# A Nanobody Against an MBL Fold Metallo-Hydrolase

Target, an MBL fold metallo-hydrolase from Streptomyces, possibly one domain of it: MRIHHLNCGSLRKIPPLGTEPTADVAHRERAAVCHCLLIETDSDGLVLVDTGLGTADLRHPERSLGADWVAYARPALDPEESALRQVVRLGYAPRDVRHIVLTHLHRDHTGGLPDFPHARVHVHPDEYRSVTDSAAPHHRHSLDRFMSAHRAHHPC

Starting binder, a 121-residue nanobody: QVQLQESGGGLEQPGGSLRLSCATSGVTFEISDIGWYRQAPGKQRELVATFIPGYPPMYADFVEGRFTISRDNAKNTVYLQMNGLRPEDTAVYYCHALIRPPGSRRANEYWGQGTQVTVSS

The predicted pose of the binder on its target:
């Protein structure tokens, strides 16, 4: 009862052409989930490992995630799949999430950061550096979310 | 003792409007979440709209901007304004709340009795 496994976003990815498609779109689709962990600590408070898609992503998917990514990943857009909603459904308050640990700075790992503005956000320095050295636009949104959350709780 | 009382259901034409009300009583604790679910005949109960204090309302995808949840704290009442009604909106609509008692780590779940909404074809 100390670890909850959450699906924080159901995806139906369509691989690009040239990845050995068979017959039609249904044969090219790959189901994926944004897997998160919610950990109850002994002292108090909760630790959320990754955040999946957030409430903003579910409400305004093309604006928040980008139209190209939405067309590729085809998220289910189910509000019950946000980490925020699942924390509340488990009977906790959003403020009970004291820490967020990010495994990657990707849009489908960082979407829930704005939903937990009081949480302390952690990422391994190597992952942060790898993303900040990248010119790829798909990381810009996730990096902005991380920097906003990190500055609020870690002024250095 | 927490009680949720729905009202405002009824029969309506396609494209019409209804306003559902959920009066809450006996709530002396913090509400963590309050909103509306529906259950059509032969289907499972599904979220329509929900409200977590401090956050924008959340809506199921099928709402498509037609419904609006709101709260009047002075009246301890939550509303669901339903516009552009369709035959597929026909269901029993339930008020639902999660309320955390003092000293508890977990909220308790509460349901109203339901109010019937019928949209004719």
């Amino acid at each position: 009862m100390r670890i909850h496994h959450l699906n924080c976003g159901s995806l139906r990815k369509i691989p690009p052409l040239g990845t050995e498609p068979t017959a039609d779109v249904a044969h090219r689709e790959r189901a994926a989930v944004c897997h998160c962990l919610l950990i109850e600590t002994d002292s108090d408070g909760l630790v959320l490992v990754d955040t999946g898609l957030g409430t903003a992503d579910l409400r305004h998917p093309e604006r928040s995630l980008g139209a190209d990514w939405v067309a590729y990943a085809r998220p289910a857009l189910d509000p019950e799949e946000s980490a925020l909603r699942q924390v509340v459904r488990l009977g906790y308050a959003p403020r009970d999430v004291r820490h967020i640990v990010l495994t990657h700075l990707h849009r489908d790992h960082t979407g829930g950061l704005p939903d937990f503005p009081h949480a302390r956000v952690h990422v391994h320095p190597d992952e942060y550096r790898s993303v900040t050295d990248s010119a790829a636009p798909h990381h810009r949104h996730s990096l902005d979310r991380f920097m906003s959350a990190h500055r609020a709780h870690h002024p250095c | 003792q927490v009680q949720l009382q729905e009202s405002g259901g009824g029969l309506e034409q396609p494209g019409g409007s209804l306003r559902l009300s959920c009066a809450t009583s006996g709530v002396t604790f913090e509400i963590s979440d309050i909103g509306w679910y529906r259950q059509a005949p032969g289907k499972q109960r599904e979220l329509v709209a929900t409200f977590i204090p401090g956050y924008p309302p959340m809506y199921a995808d099928f709402v498509e901007g037609r419904f609006t949840i709101s709260r009047d704290n002075a009246k301890n009442t939550v509303y669901l304004q339903m516009n552009g009604l369709r035959p597929e909106d026909t269901a029993v609509y339930y008020c639902h709340a999660l309320i955390r008692p003092p000293g508890s780590r977990r909220a308790n779940e509460y349901w109203g009795q339901g109010t019937q909404v019928t949209v004719s074809s």

The site centered on the target's helical residues Leu84, Arg85, Val88 and Arg89, continuing through the Gly91–Ala93 loop to Pro94, Arg95 and Asp96. The starting binder covered the nonpolar groups with Ile52, Tyr55 and Leu98, and formed salt bridges through Asp33, Arg100 and Glu109. Numbering is sequential along each chain, without an antibody scheme. All structures and binding effects were computed rather than measured, and may be mistaken.

## D33E/A107G

With D33E/A107G present, the binder's hold was predicted to loosen, and the starting design was retained. In CDR1, the longer Glu33 preserved the salt bridge to target Arg85. In CDR3, Gly107 kept the backbone hydrogen bond to target Gly91 but lost alanine's snug contact there. Framework Tyr37 also lost its hydrogen bond to target Glu80. Either loss may have mattered.

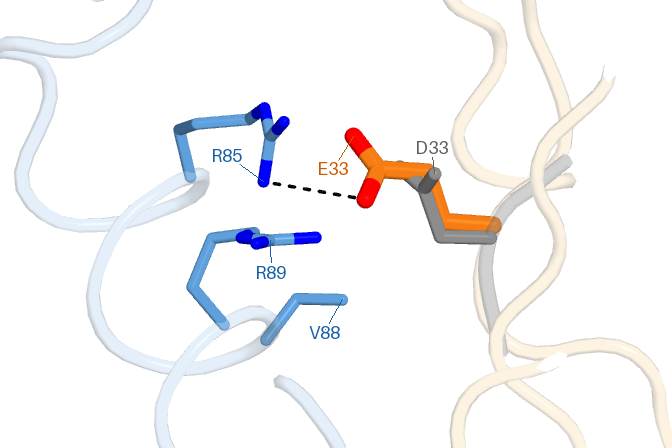
D33E near target Arg85, Val88 and Arg89, with the old side chain gray, the new one orange and target residues blue. Each close-up shows one of several predicted models, with close polar atoms joined by dashes; the text counts only contacts that most of the models share.

## S32G/A107V

The computed verdict on S32G/A107V was an impaired binder. CDR1 position 32 only grazed target Val88, before and after. Val107 still rested against target Gly91, but the backbone hydrogen bond disappeared. A branched side chain may have hindered the close approach of the two backbones.

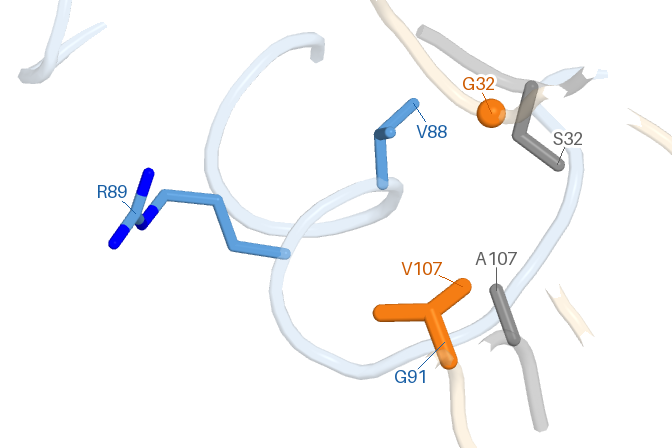
A107V and S32G with target Val88, Arg89 and Gly91.

## D33E/S104R

D33E/S104R made the binder bind better in the prediction, and this became the best design so far. Glu33 retained aspartate's salt bridge to target Arg85 and its contact with Val88. CDR3 position 104 had no lasting partner as serine or arginine, while framework Tyr37 and Leu47 lost contact with target Glu80. These contacts did not explain the gain. D33E had also appeared in a weaker design, so its own contribution was unclear.

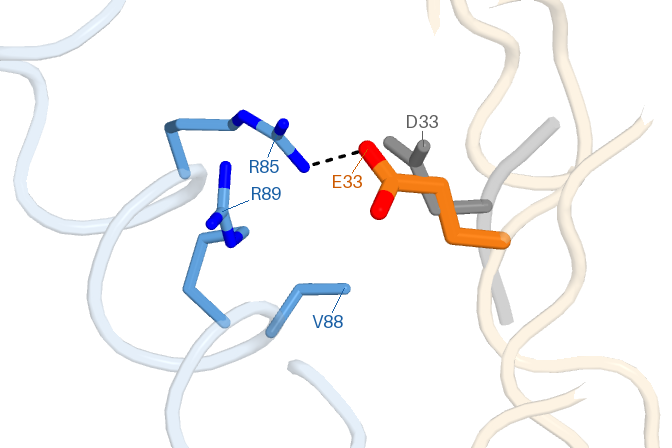
D33E beside target Arg85, Val88 and Arg89.

## Y55D/P56V

Given Y55D/P56V, the modelled hold loosened sharply, and no reliable binding arrangement emerged. In CDR2, Tyr55 had lain against target Leu84, Pro94 and Asp115 and hydrogen-bonded to the Asp115 backbone, while Pro56 had met target Arg59. A short carboxylate probably could not replace the ring, and losing proline may have relaxed the loop.

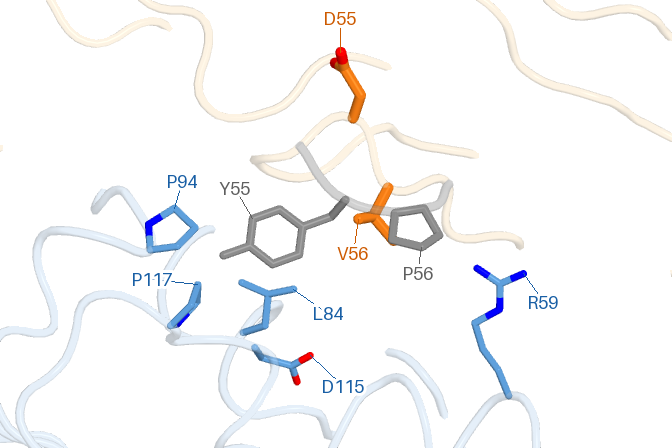
Y55D/P56V overlaid on the earlier design's pose, with target Arg59, Leu84, Pro94 and Asp115.

## Y55R/L98N

For Y55R/L98N, the predicted verdict was a severely impaired binder. It could not be placed on the target with confidence. Arginine offered length at position 55 but no aromatic ring, and asparagine put a polar amide where CDR3 Leu98 had covered target Val88. Both mutations plausibly weakened the nonpolar contact.

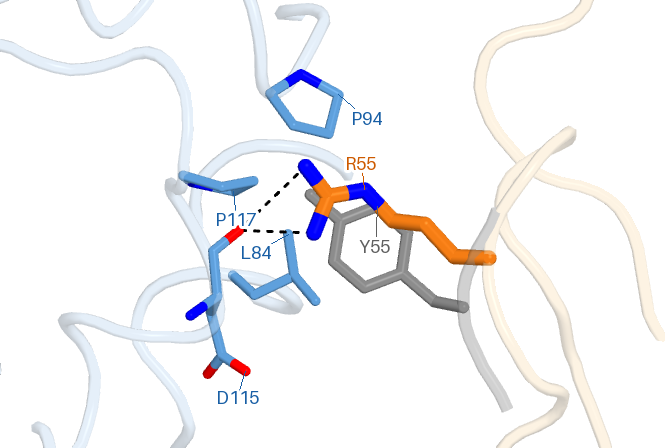
Y55R among target Leu84, Pro94, Asp115 and Pro117.

## E30T/L98I

E30T/L98I was predicted to make the binder bind worse. Thr30, in CDR1, gave up glutamate's faint contact with target Ala93. Ile98 kept target Val88 and added Arg89, and framework contacts with target Pro79 and Glu80 appeared. However, binder Glu33 shifted from Val88 toward Arg85, and binder Arg100 lost its salt bridge to target Asp96. These losses may have outweighed the gains.

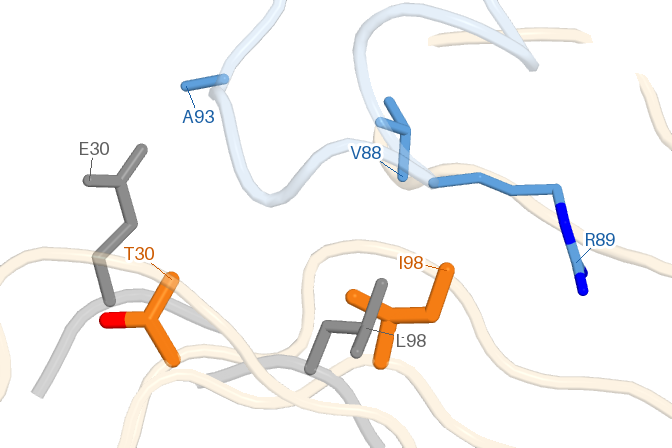
L98I and E30T with target Val88, Arg89 and Ala93.

## Y55F/L98E

With Y55F/L98E in place, the computed hold was far weaker, and the binding geometry was uncertain. Phe55 preserved the ring but lacked the hydroxyl, the likely donor to the target's Asp115 backbone. Glu98 brought a charge to the position facing target Val88, where burial would be costly. The pairing left open whether phenylalanine alone would be tolerated.

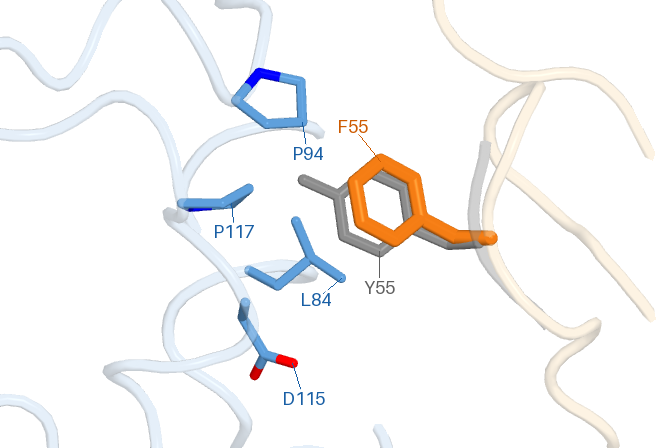
Y55F superimposed on the earlier design's pose, with target Leu84, Pro94 and Asp115.

## Y55I/M58W

The modelled verdict on Y55I/M58W was a greatly impaired binder. No dependable complex was obtained. Isoleucine was nonpolar but lacked tyrosine's reach and hydrogen bonding. Tryptophan replaced the flexible CDR2 Met58, which had lain along target Arg85, and its rigid bulk may have fitted poorly.

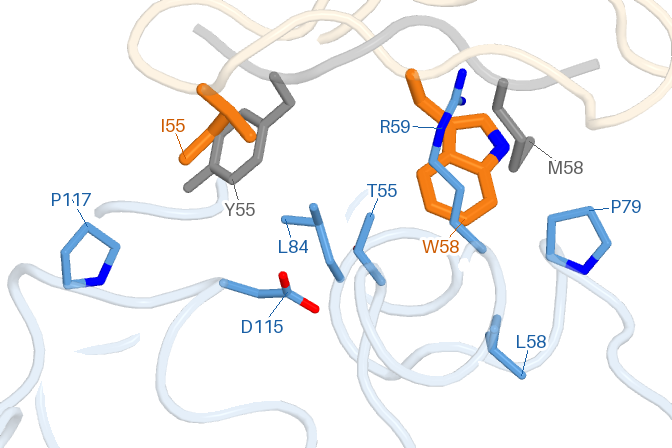
Y55I/M58W with target Arg59, Pro79, Leu84 and Asp115.

## I34T/P101L

I34T/P101L made the binder bind better by prediction. It became the best design so far, carrying D33E/S104R forward. Neither CDR1 position 34 nor CDR3 position 101 touched the target consistently, before or after, and binder Tyr37 lost a hydrogen bond to target Arg85. Direct contacts thus offered no explanation, although the mutations may have changed how the loops settled.

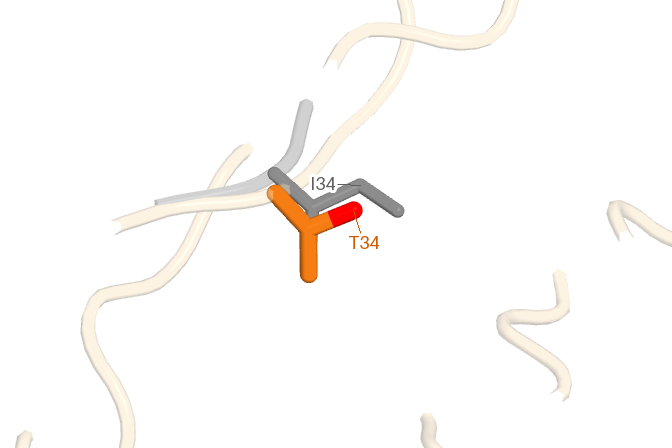
I34T, with no target residue near enough to be drawn.

## Y55N/P56H

Once Y55N/P56H was introduced, the predicted hold loosened greatly. His56 hydrogen-bonded to target Arg59, which proline had only brushed. Asn55, however, retained just target Leu84, losing Pro94 and Asp115, and binder Tyr37 lost its hydrogen bond to target Arg89. A new polar contact at the edge apparently could not make up for these losses.

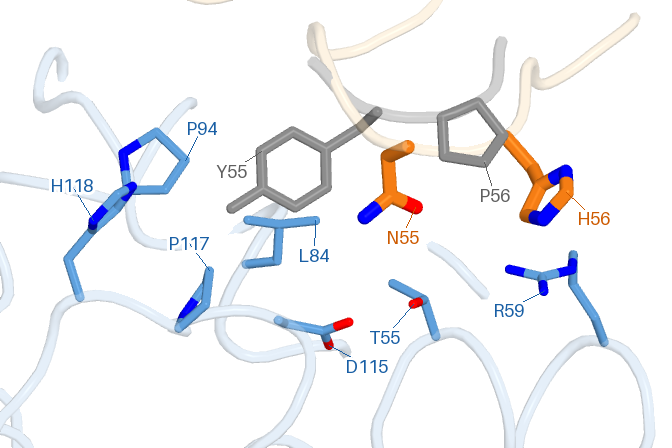
Y55N/P56H with target Arg59, Leu84, Pro94 and Asp115.

## E30T/M58E

E30T/M58E was judged an impaired binder in the computation. In the best design so far, Glu30 formed a salt bridge with target Arg95, which the short, neutral threonine could not reproduce. Glu58 stayed against target Arg85 without forming a salt bridge and lost methionine's contact with target Pro79. The hydrogen bond from binder Tyr37 to target Arg89 also disappeared.

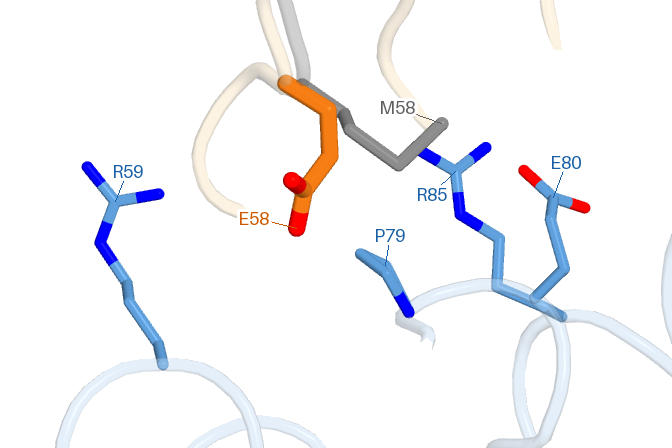
M58E near target Pro79, Glu80 and Arg85.

## I52Y/M58K

I52Y/M58K was expected to make the binder bind far worse, and its position on the target was unresolved. CDR2 Ile52 had fitted against target Leu84, Val88 and Pro94, where tyrosine may have been too large. Lys58 placed a positive charge where methionine had met target Pro79 and Arg85, possibly repelling the arginine.

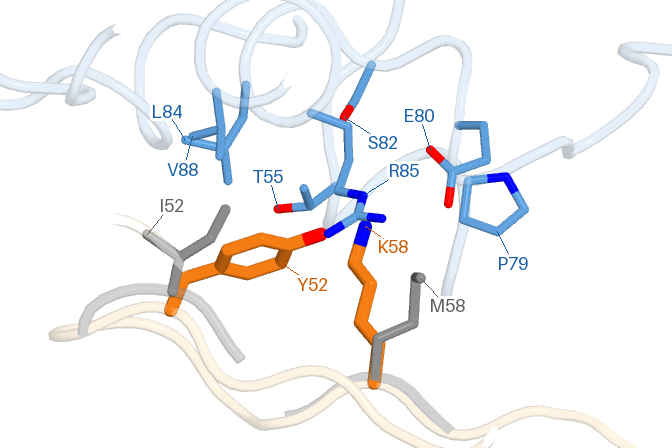
I52Y/M58K laid over the earlier design's pose, with target Pro79, Leu84, Arg85 and Val88.

## I52D/R100I

With I52D/R100I, the modelled hold weakened drastically, leaving no trustworthy bound structure. Aspartate was chemically ill-suited to the nonpolar patch that Ile52 had covered. Ile100 removed a positive charge near target Arg95, but also the means of forming a salt bridge to target Asp96. Any relief of repulsion was apparently insufficient.

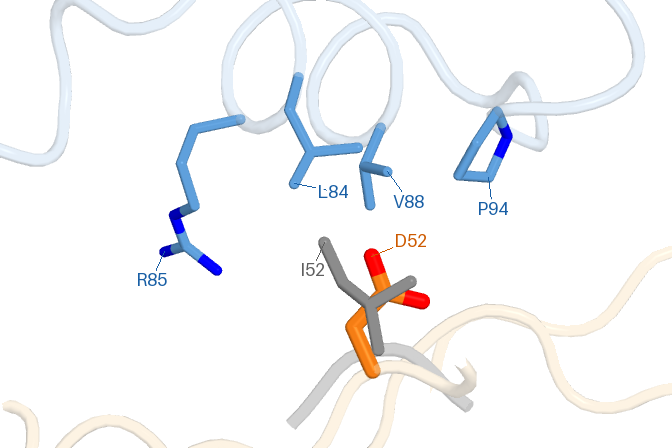
I52D overlaid on the earlier design's pose, with target Leu84, Val88 and Pro94.

## E30I/T50A

The predicted verdict on E30I/T50A was a badly impaired binder. Ile30 lost the salt bridge to target Arg95, and CDR2 Ala50 lost threonine's light touch on target Arg85. Binder Ile52 also slipped off target Pro94, which suggested a shift in seating. New contacts from binder Tyr37 to target Arg85 and from binder Pro56 to target Arg59 did not compensate.

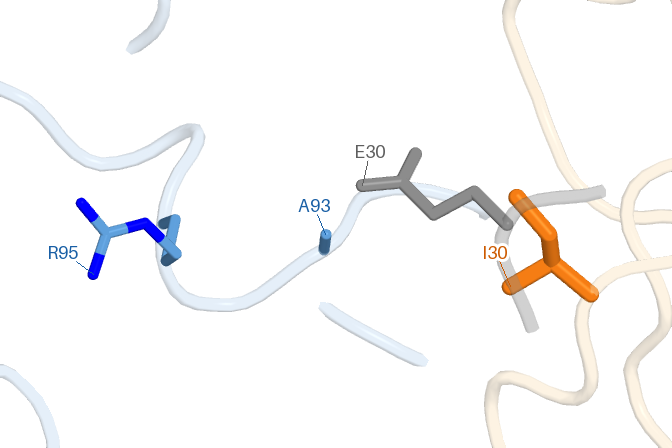
E30I beside target Ala93 and Arg95.

## E33A/I52L

E33A/I52L made the binder bind much worse in the model. Ala33 gave up the salt bridges to target Arg85 and Arg89 and only skimmed Val88. Leu52 kept target Leu84 and Val88 but missed Pro94. Binder Tyr37 and Leu47 gained contact with target Glu80, and binder Thr50 hydrogen-bonded to Arg85. These gains seemed a poor exchange for the lost charge pairing and fit.

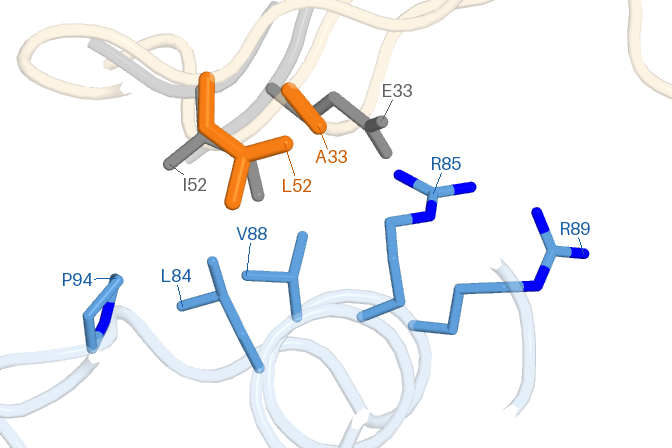
I52L/E33A with target Leu84, Arg85, Val88, Arg89 and Pro94.

## The resulting design

The best design overall carried D33E/I34T/P101L/S104R. It was predicted to bind far better than the starting nanobody, with moderate confidence in its interface. Of the mutated residues, only Glu33 contacted the target steadily.

Final sequence: QVQLQESGGGLEQPGGSLRLSCATSGVTFEISETGWYRQAPGKQRELVATFIPGYPPMYADFVEGRFTISRDNAKNTVYLQMNGLRPEDTAVYYCHALIRLPGRRRANEYWGQGTQVTVSS

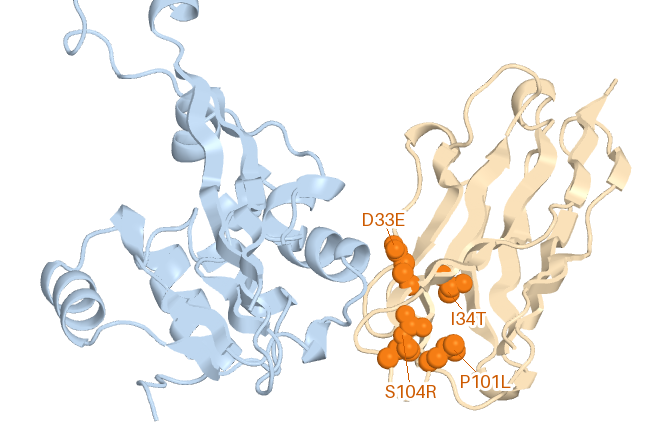
The whole final complex, with the target pale blue, the binder pale orange and side chains that differ from the start as orange spheres.

## What the target wants from a binder

Because mutations came in pairs, each preference was an inference. The predictions favored close nonpolar cover of target Leu84, Val88 and Pro94 by binder Ile52 and Tyr55, with the tyrosine also hydrogen-bonding to the target's Asp115 backbone. Every design that replaced either residue fared far worse. Beside them, the predictions favored leucine at binder position 98 against target Val88, and flexible, uncharged methionine at 58 against target Pro79 and Arg85.

Around this patch, the favored design matched the target's charges. Binder Glu33 paired with target Arg85 and Arg89, Glu30 with Arg95, Arg100 with Asp96, and Arg105 with Glu40. Along the target's Leu90–Tyr92 stretch, binder Arg106 hydrogen-bonded to the backbone, as did Ala107, whose small side chain lay against Gly91.

The predictions argued against changing the size or shape of binder residues 52 and 55, placing polar groups at 98, adding charge or bulk at 58, and removing the charges at 30, 33 or 100. They did not reward new peripheral contacts gained at the expense of the central patch and its salt bridges.